Mutational analysis of a minibinder against a Streptomyces ATP-binding protein

The target was an ATP-binding protein from Streptomyces.

Target sequence: MRNWAVTPSGGAAARVGREVATALDQWGYRPKDDQPQQVVELLLRSAAQDGGRRVSLHLADDEDRNQVMLLALSHRQDMPTGDDDQVLRDAEHMRALAALGPRDVGVETTPDGRRWWAGLDLPHPGRVHDLDERRPRMAVRGPGKLEGPPLPA

Starting minibinder sequence: MSEEELILSNPELQAEILRRIQEKFERGELRRGPDGWYEVEVREVLKGMEDPVPNVVLQLAVVYQALKVARIPARLQLEDGVWRAYFRIRER

This is the structural model for those sequences.
Amino acid sequence: MRNWAVTPSGGAAARVGREVATALDQWGYRPKDDQPQQVVELLLRSAAQDGGRRVSLHLADDEDRNQVMLLALSHRQDMPTGDDDQVLRDAEHMRALAALGPRDVGVETTPDGRRWWAGLDLPHPGRVHDLDERRPRMAVRGPGKLEGPPLPA
Amino acid sequence: MSEEELILSNPELQAEILRRIQEKFERGELRRGPDGWYEVEVREVLKGMEDPVPNVVLQLAVVYQALKVARIPARLQLEDGVWRAYFRIRER
């Protein structure tokens, strides 16, 4: 697992995206395009839009499924529960995440803040895998398995 | 107020969506996951409505909004190409 503490700024999302791509390469993943970087940038933008000044990005490797899970956490414990504009914005961001190719995306409001996630099915030539070896959709899903350490103060 | 915001704030639509979810729940048609969340396919909630919701973003939003207005804990999730809303019943 790898984690980034991010202060939203003009270049931070792109930098973290490149660092994620480097980590994926080190883990033996060989993405065919820049999908991971695009997903990271959109996740960070979605979490920053929740109003947090600091966000975290979490990267987890599911070797059994040849899947990478990315999670952005806004760290706003007093988050408003949302209004009509926020609900529409959440749906727009979810659709935009799915349009980047991930087949597994989600958003959840928790006491610790809002969590945005996407699961990537990336090529990993060094592993034996079947394209649909993942457990049924009833398997544990969502951000609970991907929680990293709290952001530093 | 945009037309989308007017749709999202429509209390009759919110009530109809909640009625459909509650009906599925009462009939035992909703699956409960191991984490205690019930799941419902967004498309199945909206199927057969007299005034169809025009696009997928609004479809997600109206189902999500109906649950949030009812103060039902909810999340929205795509899994294997299928959009679902997850919700939790209060334990009291």
């Amino acid at each position: 697992m790898r984690n980034w503490a991010v202060t939203p700024s003009g270049g931070a999302a792109a930098r973290v995206g490149r660092e994620v791509a480097t980590a994926l390469d080190q883990w033996g993943y060989r993405p065919k395009d820049d999908q991971p970087q695009q997903v990271v940038e959109l996740l960070l933008r979605s979490a920053a839009q929740d109003g947090g000044r600091r966000v975290s990005l979490h990267l987890a490797d599911d070797e059994d499924r040849n899947q990478v899970m990315l999670l952005a956490l806004s760290h706003r414990q007093d988050m408003p529960t949302g209004d009509d504009d926020q609900v529409l914005r959440d749906a727009e961001h979810m659709r935009a995440l799915a349009a980047l190719g991930p087949r597994d995306v989600g958003v959840e409001t928790t006491p610790d803040g809002r969590r945005w996630w996407a699961g990537l099915d990336l090529p990993h030539p060094g592993r034996v895998h079947d394209l649909d070896e993942r457990r049924p959709r009833m398997a544990v899903r969502g951000p609970g398995k991907l929680e990293g350490p709290p952001l530093p103060a | 107020m945009s037309e989308e915001e007017l749709i999202l704030s429509n209390p009759e639509l919110q009530a109809e969506i909640l009625r459909r979810i509650q009906e599925k729940f009462e009939r035992g048609e909703l699956r409960r996951g191991p984490d205690g969340w019930y799941e419902v396919e967004v498309r199945e909630v909206l199927k057969g409505m007299e005034d169809p919701v025009p696009n997928v973003v609004l479809q997600l939003a109206v189902v999500y909004q109906a649950l949030k207005v009812a103060r039902i804990p909810a999340r929205l999730q795509l899994e294997d190409g299928v959009w679902r809303a997850y919700f939790r019943i209060r334990e009291r």

All structures and changes in binding were computed predictions, and none was checked by experiment.

1. The first variant carried E4R in helix 1 of the binder, where Glu4 only grazed target Leu88. Predicted affinity increased greatly, and the variant became the template, the design on which further mutations were made. Arg4 formed a salt bridge with target Glu92. A long, positive side chain probably suited this acidic target helix better than another carboxylate did.

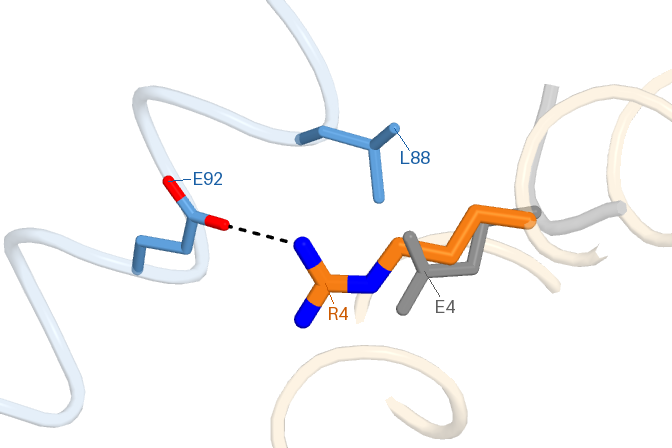
E4R beside target Leu88 and Glu92, with the old side chain in gray, the new one in orange and target residues in blue. Dashes in these pictures mark polar contacts in a single prediction; the text follows the consensus of the predictions, so the two can differ.

2. Q77H altered strand 2, where binder Gln77 lay against target Trp117 and hydrogen-bonded to the backbone of target Arg141. Predicted binding was weaker, and the template was retained. His77 still touched Trp117 but bonded to target Asp104 instead, while binder Asp80 lost its backbone hydrogen bonds to target Arg103 and Asp104. The rigid ring may have disturbed the fit of the strand and the following loop.

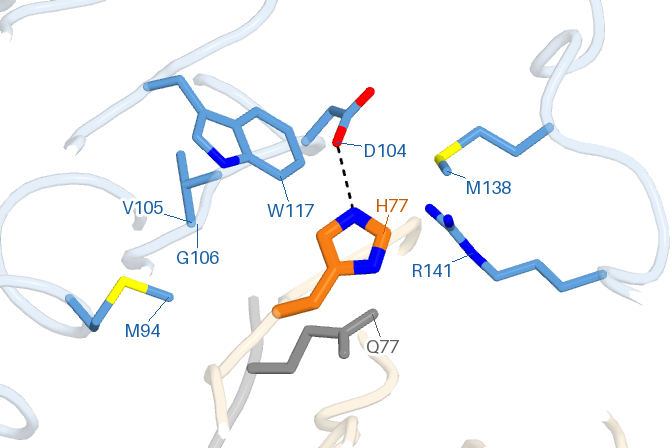
Q77H with target Asp104, Trp117 and Arg141.

3. In R31Q+L76E+Q77S, the binder lost Arg31, a loop residue without lasting target contact, Leu76, which rested on target Met94, and Gln77. The modelled interface deteriorated severely, and the mutations were discarded. No reliable binding arrangement emerged, so new contacts could not be read. Placing a charge against a hydrophobic methionine was a plausible cost, but no mutation could be singled out.

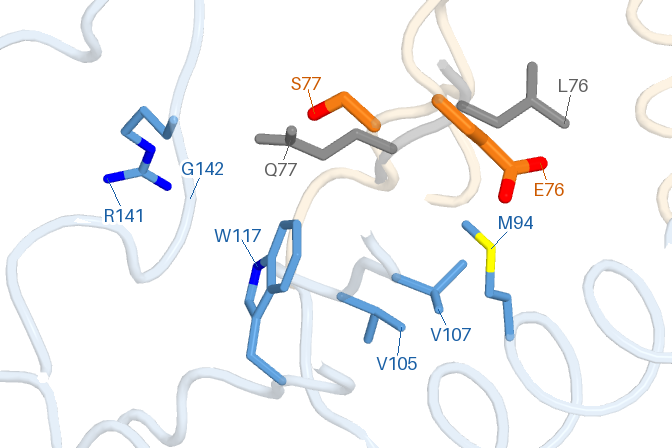
L76E+Q77S laid onto the template's pose, near target Met94, Val107 and Trp117.

4. R31F+D35L+Q77F put hydrophobic side chains in place of binder Arg31 and Asp35, neither in regular contact with the target, and of Gln77, the neighbour of target Trp117. The combination was predicted to diminish binding greatly and was not kept. The binder could not be placed on the target with any certainty, which left the cause unresolved.

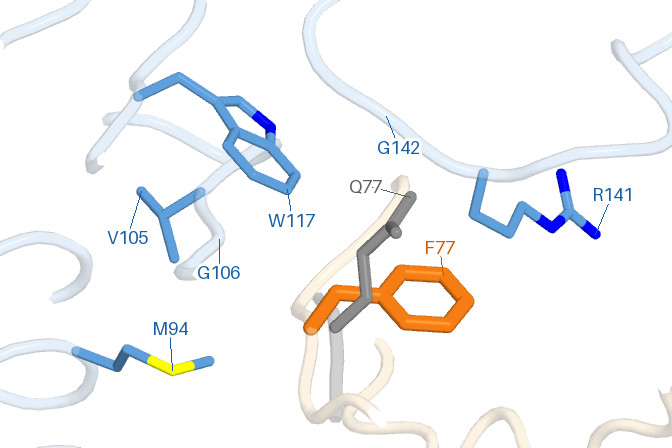
Q77F with target Gly106, Trp117 and Arg141.

5. V57H+A61V+Q65N changed binder helix 4. Val57 had nestled against target Ala91, Glu92 and Arg95, Ala61 had brushed target Val87 and Leu88, and Gln65 had hydrogen-bonded to target Asp84. Predicted affinity decreased sharply, so the template stood. On the target, His57 bonded to Arg95, Val61 met Val87 and Leu88, and Asn65 touched Val87. However, the binder shifted, and its Arg4 and Glu79 lost their salt bridges. These losses may have outweighed the local gains.

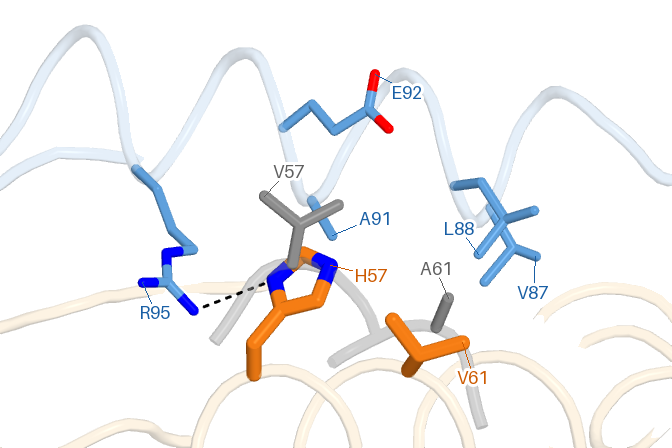
V57H+A61V facing target Val87, Leu88, Ala91, Glu92 and Arg95.

6. Q65K+K68N+Y86F replaced binder Gln65, the partner of target Asp84, along with Lys68, which touched target Gly82 and bonded to its backbone, and Tyr86, which had no persistent contact. Predicted binding was much weaker, and the variant was set aside. Lys65 took over the bond to Gly82 and formed a salt bridge with Asp84, but Asn68 scarcely reached the target and binder Glu79 lost its bridge to target Arg141. A positive charge one turn earlier in the helix apparently could not make up for the other changes.

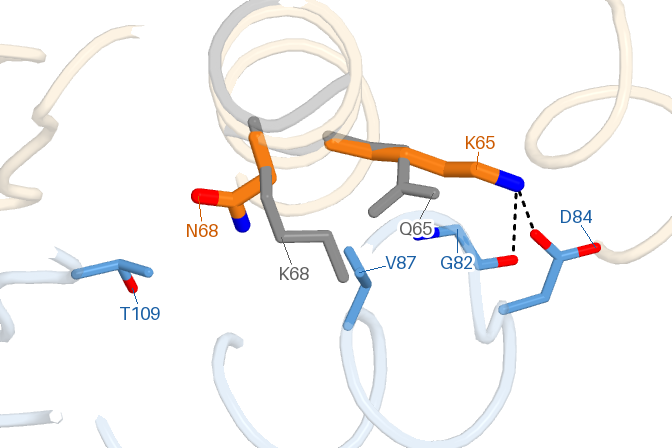
Q65K+K68N near target Gly82, Asp84 and Val87, with the old binder laid onto the new pose.

7. E5I removed a helix 1 glutamate that sat near the similarly charged target Asp85. The modelled interface deteriorated, and Glu5 was kept. Ile5 lay against target Asp84 and Asp85. Any relief from repulsion may have been offset by the cost of covering carboxylates with a side chain unable to hydrogen-bond to them.

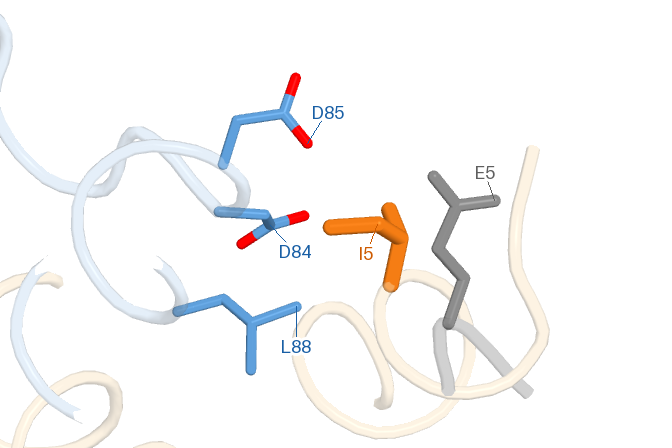
E5I with target Asp84, Asp85 and Leu88.

8. E79P fell at the end of binder strand 2, where Glu79 formed a salt bridge with target Arg141. Predicted affinity decreased greatly, and the mutation was dropped. Pro79 made only glancing contact with target Arg103 and Asp104, and binder Asp80 lost its backbone hydrogen bonds to both. Proline probably cost both an ion pair and the backbone geometry leading into the loop.

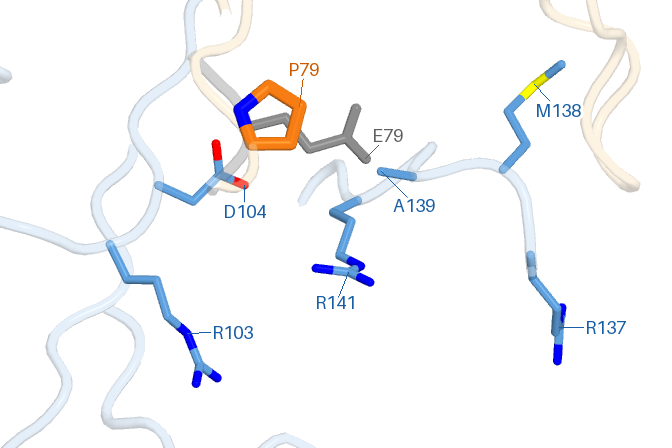
E79P among target Arg103, Asp104, Arg137 and Arg141.

9. G81T added a side chain to the binder loop after strand 2, where Gly81 shared a backbone hydrogen bond with target Arg103. It was predicted to diminish binding and was not adopted. Thr81 found no stable partner, and binder Glu79 and Asp80 lost bonds to target Arg141 and Arg103, respectively. Glycine permits backbone angles that are difficult for threonine, so the loop may have depended on that freedom.

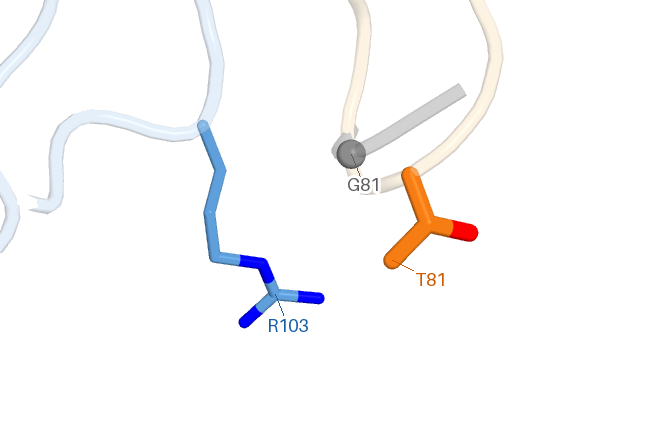
G81T beside target Arg103.

10. Q65S+K68E+G81D replaced binder residues that hydrogen-bonded to target Asp84, Gly82 and Arg103, respectively. The modelled interface deteriorated drastically, leaving the template in place. No dependable complex was obtained. Repulsion between binder Glu68 and target Asp83 and Asp84 was one possible cause, inseparable here from the other mutations.

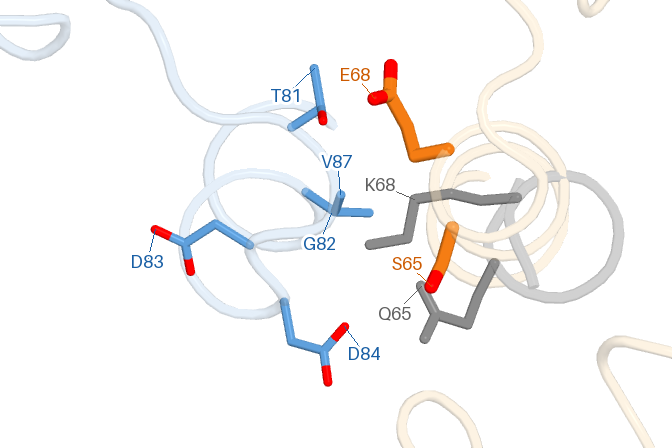
Q65S+K68E near target Gly82, Asp83, Asp84 and Val87.

11. K68N was then made alone, shortening the binder side chain that reached the backbone of target Gly82. Predicted binding was weaker, and Lys68 stayed. Asn68 only skimmed target Gly82 and Val87, although binder Gln65 picked up the hydrogen bond. Lysine's length and charge probably suited this acidic region, and their loss may have accounted for part of the larger decline in variant 6.

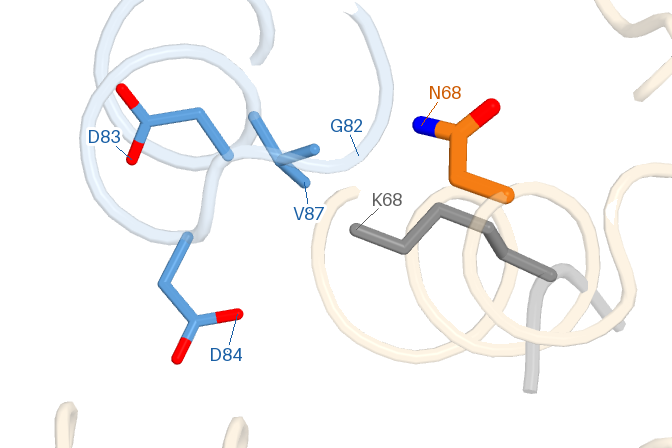
K68N with target Gly82, Asp84 and Val87.

12. V57A trimmed the helix 4 valine that contacted target Ala91, Glu92 and Arg95. Predicted affinity was essentially unchanged, and the template was not replaced. Ala57 still touched Ala91 and Glu92, suggesting that the contact with Arg95 contributed little.

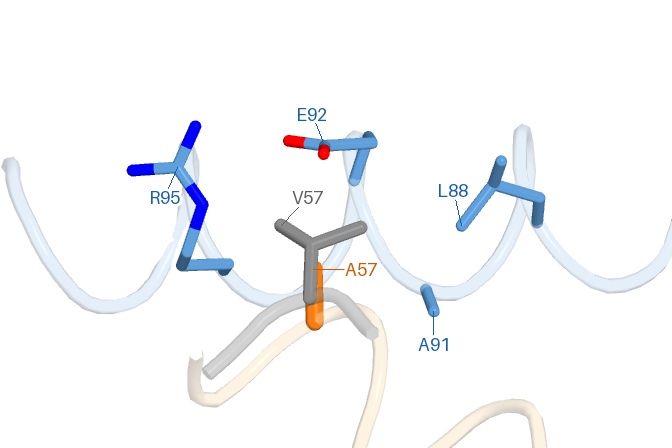
V57A facing target Ala91, Glu92 and Arg95.

13. L78Y enlarged a strand 2 residue that lay against target Ala98, Arg103 and Val105 and paired with the backbone of Val105. The modelled interface improved, and E4R+L78Y became the template. Tyr78 kept the same partners. Binder Leu76 gained a backbone hydrogen bond with target Val107 and binder Tyr64 met target Asp90, while binder Asp80 and Gly81 lost backbone bonds. Those gains had also appeared in less favorable variants, so fuller packing by the aromatic ring seemed the likelier reason, though the contacts did not establish it.

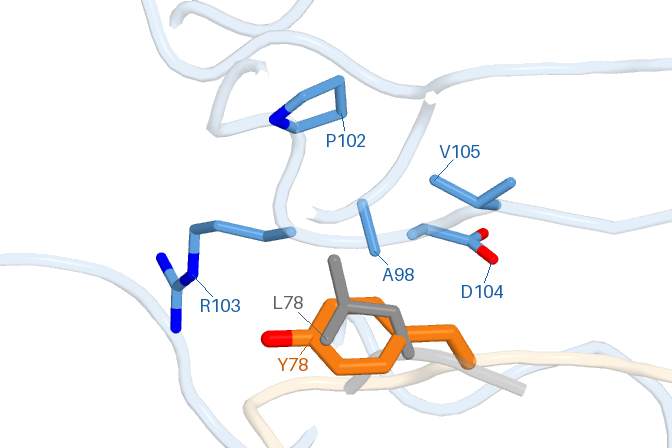
L78Y with target Ala98, Arg103 and Val105.

14. Y38V affected binder strand 1, where Tyr38 had no consistent contact with the target. Predicted binding stayed about the same, and the mutation was not carried forward. Val38 was equally uninvolved, as would be expected of a position outside the interface.

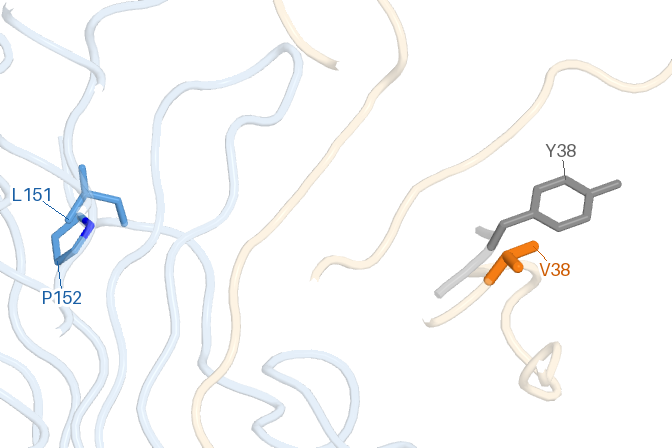
Y38V with target Leu151 and Pro152.

15. W37Y+V57F+Q65M changed binder Trp37, a loop residue that lightly touched target Glu108, together with Val57, set against target Ala91, Glu92 and Arg95, and Gln65, which bonded to target Asp84 and touched Val87. The combination was predicted to boost binding and became the template. Tyr37 remained marginal, Phe57 covered target Ala91 and Glu92, and Met65 lay along target Asp84 and Val87. The binder shifted, bringing its Ile7 onto target Leu88 and its Leu8 onto target Asp84, while Arg4 moved its salt bridge from target Glu92 to Asp85. Broader nonpolar packing along the target helix may have been responsible, but no mutation was tested alone.

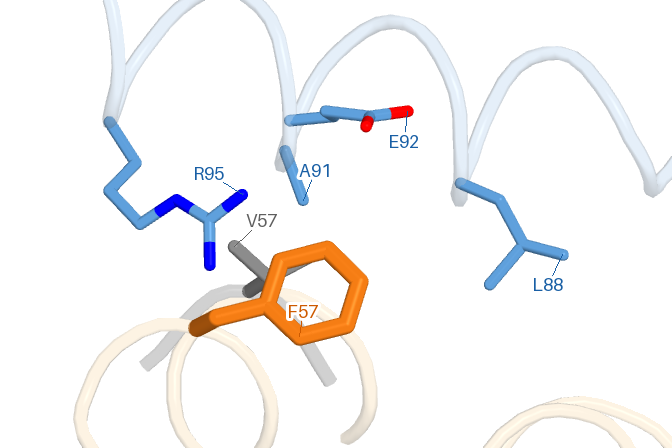
V57F facing target Leu88, Ala91, Glu92 and Arg95.

The best design overall was variant 15, which carried E4R+W37Y+V57F+Q65M+L78Y. Its interface was modelled with confidence, and its predicted binding was much stronger than that of the starting design.

Final sequence: MSERELILSNPELQAEILRRIQEKFERGELRRGPDGYYEVEVREVLKGMEDPVPNVFLQLAVVYMALKVARIPARLQYEDGVWRAYFRIRER

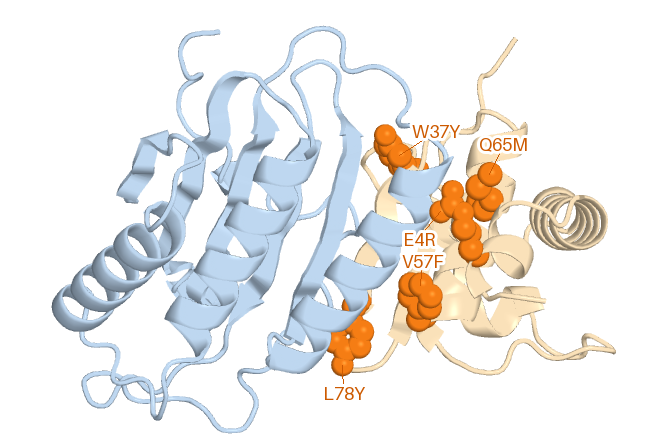
The whole final complex, with the target in pale blue, the binder in pale orange and the side chains that differ from the start as orange spheres.

Taken together, the predictions favored a binder that engaged both a strand and a helix of the target. Binder Leu76 and Tyr78 paired with the backbone of target Val107 and Val105, and with binder Trp83 they covered the hydrophobic surface around target Met94 and Ala98. Tyrosine was preferred to leucine at position 78. Nearby, the predictions favored keeping binder Gln77 against target Trp117, a flexible glycine at 81, and an acidic residue at 79 within reach of a target arginine (Arg141 in earlier templates, Arg137 in the final design).

Along the target helix, the favored binder placed nonpolar or aromatic side chains at positions 7, 8, 57, 60, 64 and 65, over the face formed by target Val87, Leu88 and Ala91. Position 57 tolerated alanine, and Phe57 and Met65 were supported only as part of a combination. The acidic rim of this face was best matched by long, positive side chains, namely binder Arg4, which gave the largest predicted gain, and Lys68. The predictions argued against isoleucine at binder position 5, asparagine at 68, histidine at 77, proline at 79 and threonine at 81. Acidic residues at 68, 76 and 81 were also disfavored, although that evidence came only from combined mutations.